Designing a nanobody against a bacterial DNA polymerase beta-like region

Target sequence: MAEIAASIRNSVDLFLAAVKTSYPLTAAYLYGSYAKGTATPWSDIDLALILRTFLHDPYEDQVSLMRLAARIDDRIEPLPFTEDTFTPNNPLVYEIQRYGIPWHDESLASDKPRKISHV

Starting nanobody, numbered sequentially along the chain: QVQLVESGGGLVQAGDSLRLSCAASGRTDSSLASGWFRQALGKEREFVAVISWSGGRTYYTDSVKGRFTISRDNAKNTVYLQMNSLKPEDTAVYYCARGLLLLRRRKPPSLIPFYWGQGTQVTVSS

Backbone model:
Amino acid sequence: MAEIAASIRNSVDLFLAAVKTSYPLTAAYLYGSYAKGTATPWSDIDLALILRTFLHDPYEDQVSLMRLAARIDDRIEPLPFTEDTFTPNNPLVYEIQRYGIPWHDESLASDKPRKISHV
Amino acid sequence: QVQLVESGGGLVQAGDSLRLSCAASGRTDSSLASGWFRQALGKEREFVAVISWSGGRTYYTDSVKGRFTISRDNAKNTVYLQMNSLKPEDTAVYYCARGLLLLRRRKPPSLIPFYWGQGTQVTVSS
């Protein structure tokens, strides 16, 4: 499994926290070079964001997410999906589902990083 | 659901032109971009061109810039690929796709396909 540097993890966590304030985020996946362990300092941080629904449309939401990412860490390349568009008949989605790393939005604290059931 | 049907492929000589068409039927999302991919024998499918849903933005892979033009006719719900100055290396099955216009800060734009057509063969002999 690829090891992710703490600074990268912090940037992703800050970004996902910001996304959650405006977007109905249900899941996120790290993919690309960071997920494969082949990243360099210049590599993009590729994140698939699974939304319950697009707020406006896929294009406008992508643009807004890219602007948000740029304020935090401009290496972050967000790509929004919904469950309807996150299907394996798309070659990129097939790759993400097979080789991507599910990202947890919990704190970097060493406490039990488990999914918490709630209403 | 969207159905995409390509037409216009065929066998031509190097230097010739062809125009591919992609007619869409069924319910269409006005926010989706349209584009073309191609797959040469024994190779992976590769991006060729994309046009935004409004028609205001177009992007091309480097090997076709200046030779290929993507366009759309919204009244006919049809996307075109005009291919000029064809080369043998353009030989491939060409697939129409509709999906998300992929924007990247330090890489060329591309298309994330949600829907695919069946493909049309283009063969360019030397």
């Amino acid at each position: 499994m690829a090891e992710i540097a703490a600074s990268i993890r912090n940037s992703v966590d800050l970004f996902l926290a910001a996304v959650k304030t405006s977007y109905p985020l249900t899941a996120a996946y790290l993919y690309g070079s960071y997920a494969k362990g082949t990243a360099t300092p210049w590599s993009d941080i590729d994140l698939a964001l699974i939304l319950r629904t697009f707020l406006h449309d896929p294009y406008e939401d992508q643009v807004s997410l890219m602007r948000l990412a740029a304020r935090i860490d401009d290496r972050i390349e967000p790509l929004p999906f919904t469950e309807d568009t996150f299907t394996p008949n798309n070659p990129l989605v097939y790759e993400i589902q097979r080789y991507g790393i599910p990202w947890h939005d919990e704190s970097l604290a060493s406490d039990k990083p488990r999914k918490i059931s709630h209403v | 659901q969207v159905q995409l049907v390509e037409s216009g492929g065929g066998l031509v000589q190097a230097g010739d032109s062809l125009r591919l068409s992609c007619a869409a039927s069924g319910r269409t999302d006005s926010s989706l971009a349209s584009g073309w991919f191609r797959q040469a024998l024994g190779k992976e499918r590769e991006f060729v061109a994309v046009i935004s849903w409004s028609g205001g933005r177009t992007y091309y892979t480097d090997s076709v810039k200046g030779r290929f033009t993507i366009s759309r006719d919204n009244a006919k719900n049809t996307v075109y690929l005009q291919m000029n100055s064809l080369k043998p290396e353009d030989t491939a099955v060409y697939y129409c796709a509709r999906g998300l216009l992929l924007l990247r800060r330090r890489k060329p734009p591309s298309l994330i396909p949600f829907y695919w057509g069946q493909g049309t063969q283009v063969t360019v002999s030397s």

All structures and binding changes here are computed predictions, not laboratory measurements.

1. Is Leu100Phe + Leu102Ile + Leu103Val in the binder's CDR3 favourable or unfavourable for binding? Prediction: Unfavourable. In the parent sequence (the current best), Leu100 rests against target Pro58, Gln62 and Pro80, Leu102 grazes the surface, and Leu103 meets target Tyr59, Gln62 and Met66. The mutant cannot be placed reliably, and no single replacement can be blamed.

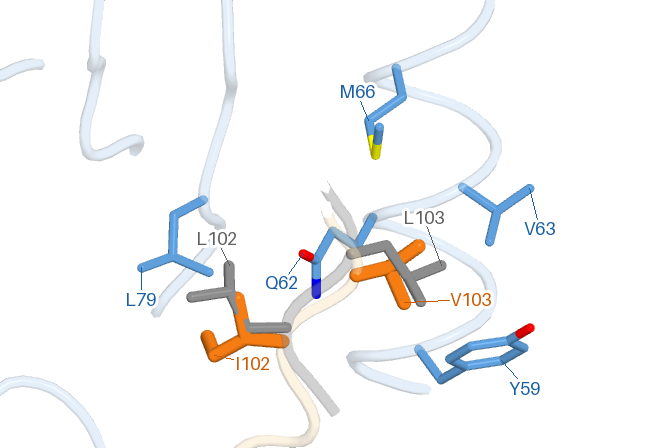
Leu103Val and Leu102Ile near target Tyr59, Gln62, Met66 and Leu79, with old side chains gray, new ones orange and target residues blue. Only one of the repeated predictions is pictured each time, with dashes for its possible hydrogen bonds; the description keeps to bonds found in a majority of the models.

2. How does Leu101Ala + Arg105Phe + Arg106Ala fare against the parent sequence? Prediction: It fares worse. In CDR3, Leu101 lies against target Tyr59, while Arg105 and Arg106 form salt bridges with target Glu77 and Asp44. The mutant's position is uncertain; losing both charges and a hydrophobic contact may explain the decline.

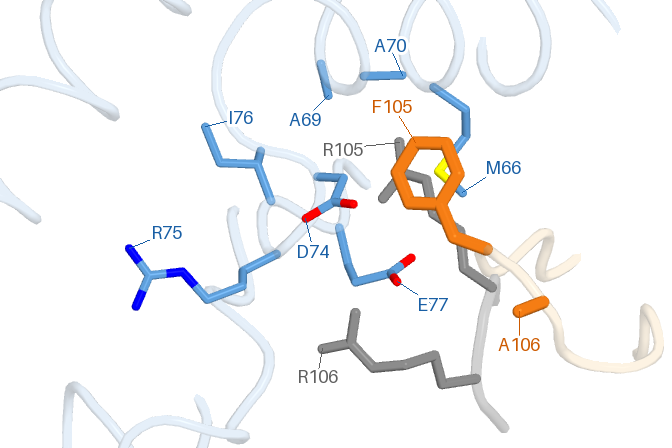
Arg105Phe and Arg106Ala with target Asp74, Ile76 and Glu77.

3. What happens to binding with Ser31Leu + Arg105Trp + Arg106Tyr? Prediction: It likely goes down. Ser31, in CDR1, only brushes target Asp57, Pro58 and Tyr59. No dependable complex emerges, perhaps because aromatic rings cannot reproduce the arginines' salt bridges.

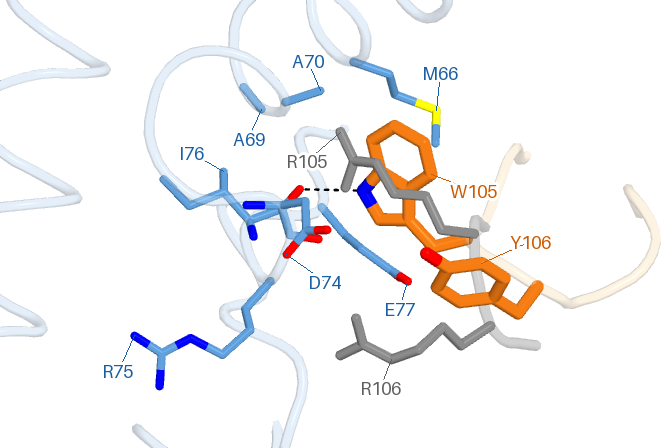
Arg105Trp and Arg106Tyr with target Asp74, Ile76 and Glu77.

4. State whether Arg105Tyr is favourable or unfavourable for binding. Prediction: Unfavourable. Besides pairing with target Glu77, Arg105 donates hydrogen bonds to the backbone of target Asp74 and Ile76. Tyrosine leaves the binding mode unresolved. This isolated replacement suggests that the pocket prefers a flexible, positive donor to a ring.

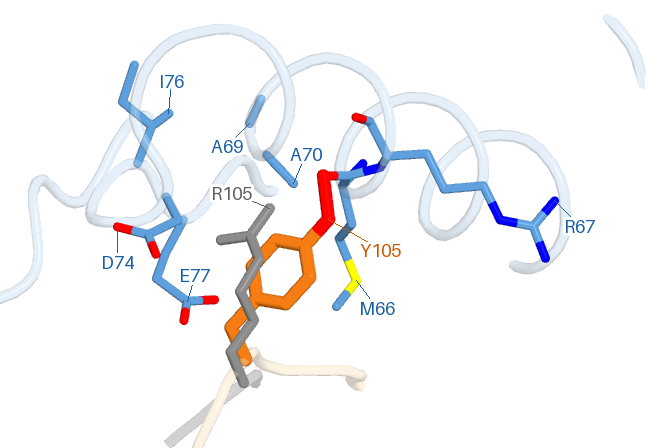
Arg105Tyr with target Met66, Asp74, Ile76 and Glu77.

5. How does Leu100Ile compare with the parent sequence? Prediction: It fares about equally, and is not kept. Isoleucine preserves the size and hydrophobicity that leucine offers target Pro58, Gln62 and Pro80, though the mutant's own contacts are uncertain.

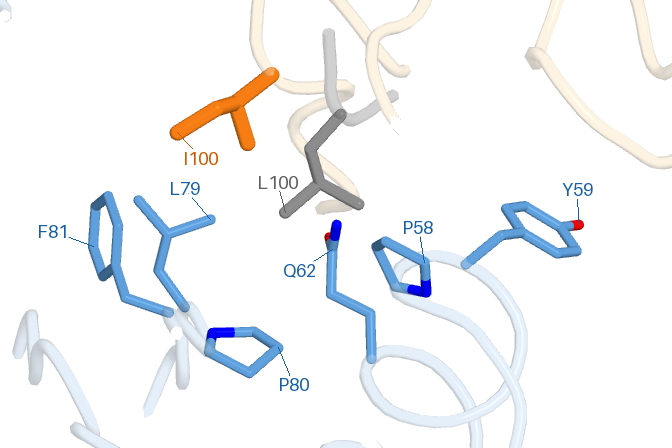
Leu100Ile with target Pro58, Gln62 and Pro80.

6. What happens to binding with Phe114Lys in CDR3? Prediction: It likely falls. Phe114 leans on target Thr85, and the lysine mutant finds no convincing placement. A flexible, charged chain is probably a poor substitute for the ring's broad face.

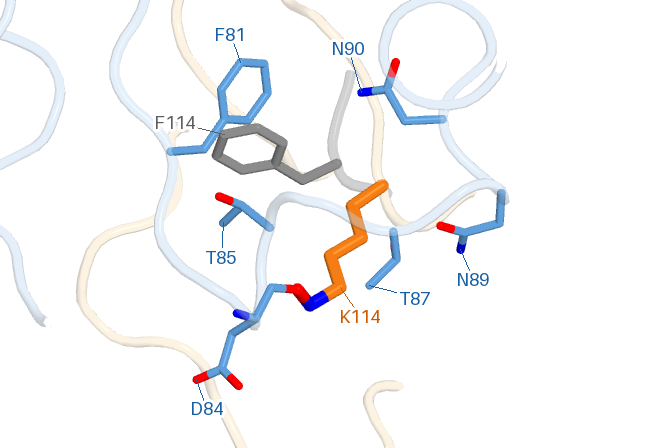
Phe114Lys with target Asp84, Thr85 and Asn90.

7. Is Leu100Asp favourable or unfavourable? Prediction: Unfavourable. The new contacts cannot be established, but a short, charged side chain plausibly suits target Pro58 and Pro80 less well than leucine or isoleucine does.

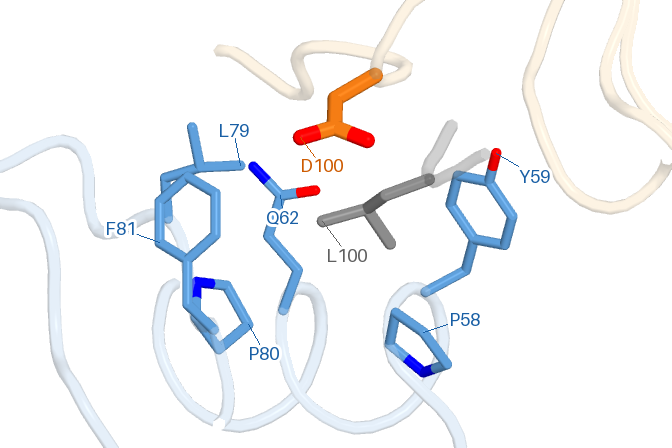
Leu100Asp with target Pro58, Gln62 and Pro80.

8. How does Arg57Gly in CDR2 fare against the parent sequence? Prediction: It fares far better, and becomes the parent sequence. Arg57 hydrogen-bonds to target Tyr59, which glycine merely skims. The binder repositions: its Ser52 and its own Tyr59 now lie against target Tyr59, and the two tyrosines share a hydrogen bond. Binder Leu100 leaves target Pro58, Ile112 leaves target Leu79, and Arg106 loses its bond to the backbone of target Trp42. Removing the long side chain seems to allow a fit worth these losses.

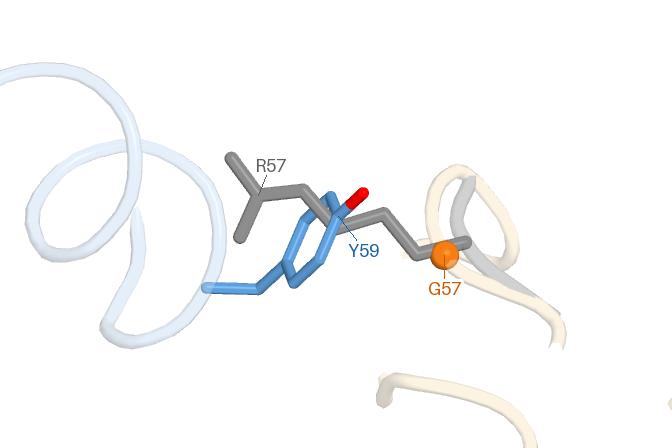
Arg57Gly beside target Tyr59, with the old binder laid onto the new pose.

9. What happens to binding with Gly57Ile? Prediction: It likely drops sharply. Glycine's light touch on target Tyr59 gives way to an unresolved complex. Branched isoleucine may crowd CDR2 or restrict a backbone shape that glycine permits.

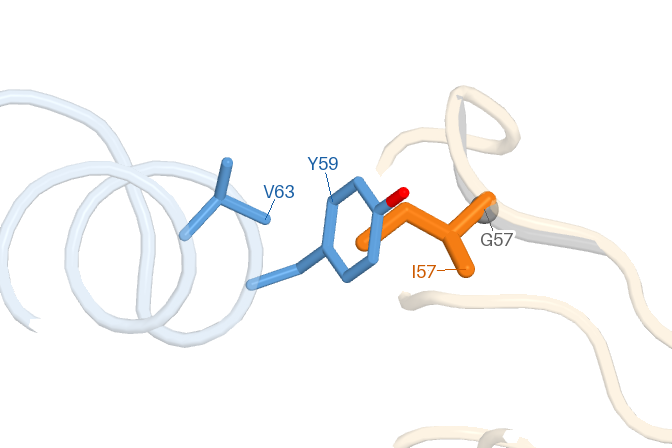
Gly57Ile near target Tyr59 and Val63, laid onto the earlier design's pose.

10. State whether Ile112Ser in CDR3 is favourable or unfavourable. Prediction: Strongly favourable, giving a new parent sequence. Ile112 sits against target Leu92, whereas serine hydrogen-bonds to target Asn90 through both side chain and backbone. A small hydroxyl group apparently suits this polar loop, even though binder Leu101 loses its backbone bond to target Gln62.

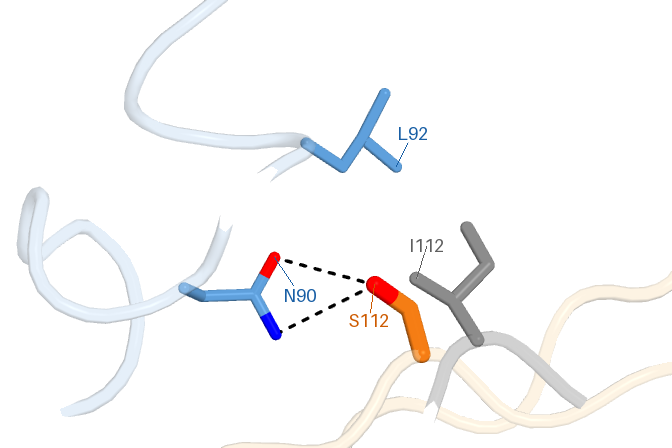
Ile112Ser with target Asn90 and Leu92.

11. How does Phe114Tyr compare with the parent sequence? Prediction: It fares about equally, and is not kept. Both rings contact target Thr85, Asn89 and Asn90, and tyrosine adds a hydrogen bond to the Thr85 backbone. Binder Arg105 gains contact with target Met66, but Leu103 loses its backbone bond to target Gln62, so the changes may cancel.

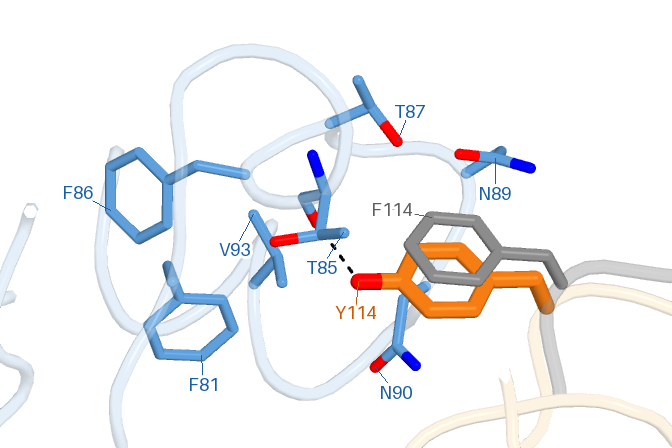
Phe114Tyr with target Thr85, Asn89 and Asn90.

12. What happens to binding with Gly56Phe in CDR2? Prediction: It likely stays put, and glycine is retained. Either residue only grazes target Tyr59, so the ring appears to add little.

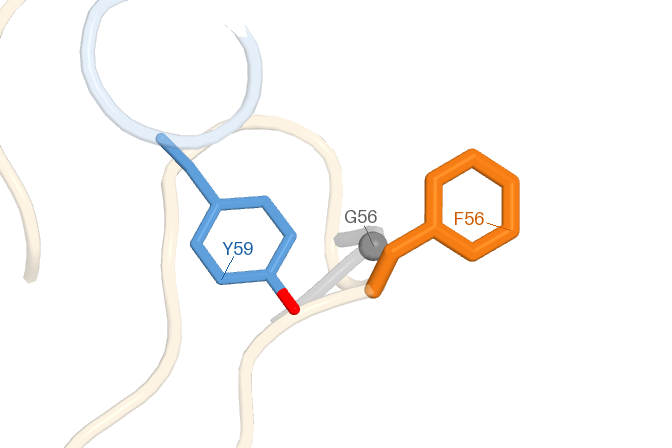
Gly56Phe beside target Tyr59.

13. Is Ser31Arg + Ser110Thr + Phe114Tyr favourable or unfavourable? Prediction: Favourable, and all three enter the parent sequence. Where Ser31 made only glancing contacts, arginine reaches target Asp57 and hydrogen-bonds to the backbone of target His56. Position 110, in CDR3, has no consistent partner before or after. Tyr114 again bonds to the backbone of target Thr85. Binder Trp53 and Ser54 also engage target Asp57, while Arg106 loses salt bridges to target Asp44 and Asp74. Phe114Tyr alone looks neutral, and the gain cannot be assigned to one replacement.

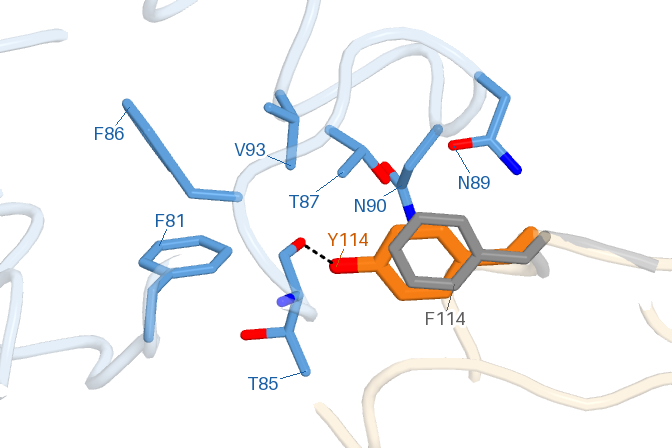
Phe114Tyr with target Thr85, Asn89 and Asn90.

14. How does Gly57Glu fare against the parent sequence? Prediction: It fares far worse. Glutamate loses glycine's slight contact with target Tyr59 and finds no lasting partner. The binder moves, bringing Arg31 and Leu100 onto target Tyr59 but breaking the contacts of Arg31, Ser52 and Trp53 with target His56, Tyr59 and Asp57, respectively. Positive, hydrophobic and negative side chains all trail glycine here, suggesting that space or flexibility matters more than charge.

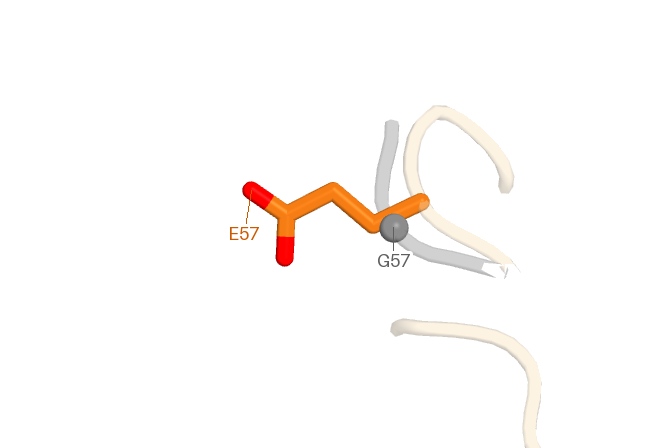
Gly57Glu, with the old binder laid onto the new pose and no target residue close enough to draw.

15. What happens to binding with Leu32Val + Leu101Arg + Ser112Asp? Prediction: It likely falls steeply. Leu32, in CDR1, brushes target Thr85, Leu101 rests on target Tyr59, and Ser112 bonds to target Asn90. The mutant has no trustworthy placement. Either new charge could disturb its site, but their effects cannot be separated from each other or from the valine's.

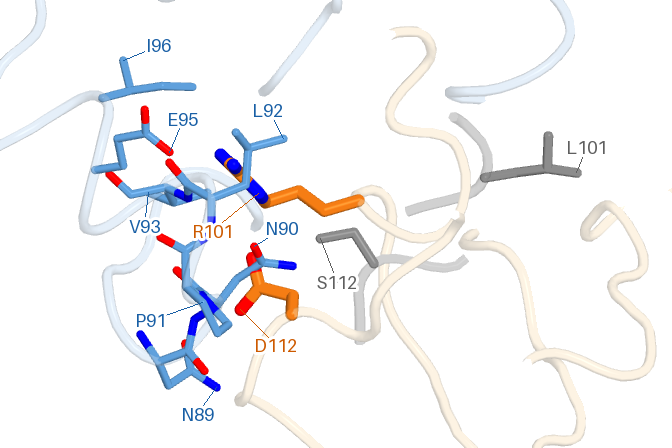
Leu101Arg and Ser112Asp laid onto the earlier design's pose, with target Asn90, Pro91 and Leu92.

16. State whether Arg31His is favourable or unfavourable. Prediction: Neither; it looks neutral, and arginine stays. Histidine gives up the bond to the backbone of target His56 and only skims target Asp57 and Pro58. Binder Trp53 and Ser54 lose contacts too, while Leu101 regains its backbone bond to target Gln62. Arginine's contacts thus seem dispensable.

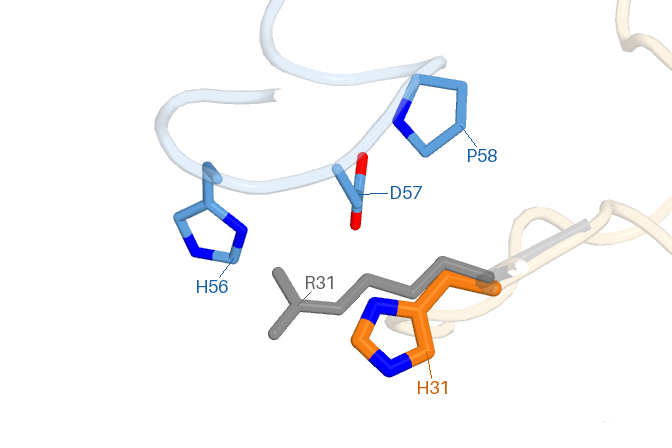
Arg31His with target His56, Asp57 and Pro58.

17. How does Tyr114Lys compare with the parent sequence? Prediction: It fares far worse. Lysine bonds to the backbone of target Asp84 but forfeits the ring's contacts with target Thr85 and Asn90. Binder Ser112 loses its backbone bond to Asn90, and Arg105 leaves target Met66. As in mutant 6, the ring appears important, perhaps because it steadies this end of CDR3.

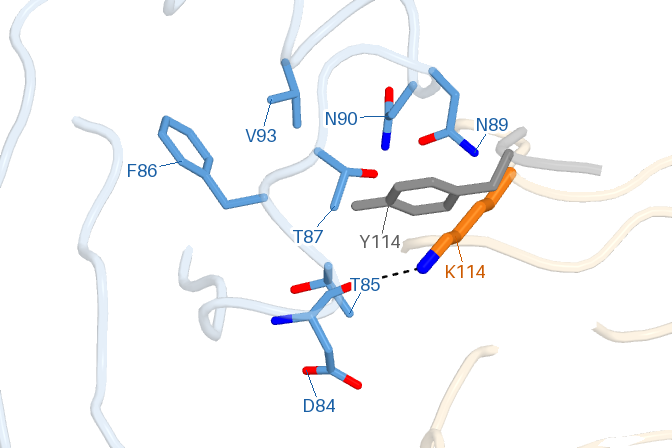
Tyr114Lys with target Asp84, Thr85 and Asn90.

The best design is mutant 13, carrying Ser31Arg + Arg57Gly + Ser110Thr + Ile112Ser + Phe114Tyr. Its interface is modelled with confidence, and it is predicted to bind far better than the start.

Final sequence: QVQLVESGGGLVQAGDSLRLSCAASGRTDSRLASGWFRQALGKEREFVAVISWSGGGTYYTDSVKGRFTISRDNAKNTVYLQMNSLKPEDTAVYYCARGLLLLRRRKPPTLSPYYWGQGTQVTVSS

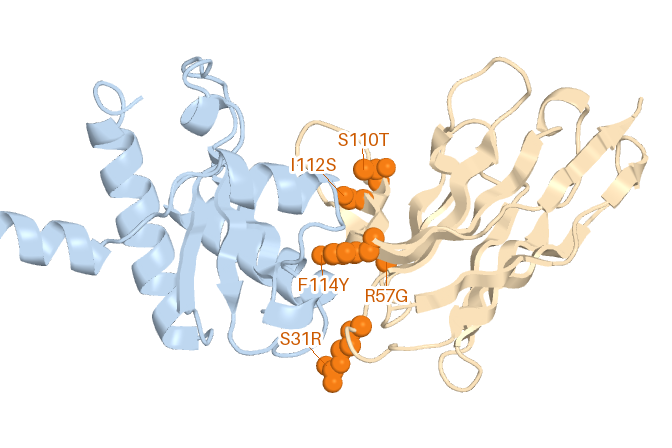
The final complex, with the target pale blue, the binder pale orange and side chains that differ from the start as orange spheres.

Against this target, the predictions favour glycine at binder position 57, which seems to let binder Ser52 and Tyr59 settle against target Tyr59. They also favour serine at 112, bonding to target Asn90, an aromatic ring at 114 over target Thr85, and arginine at 105, bonding to the backbone of target Met66, Asp74 and Ile76. Binder leucines 100 to 103 supply a hydrophobic surface for target Tyr59, Val63, Met66, Leu79, Phe81 and Leu92, though only position 100 is tested alone. Binder Trp53 and Ser54 engage target Asp57, while position 31 tolerates arginine or histidine and position 56 glycine or phenylalanine. The predictions argue against larger residues at 57, aspartate at 100, aromatic rings at 105 and lysine at 114.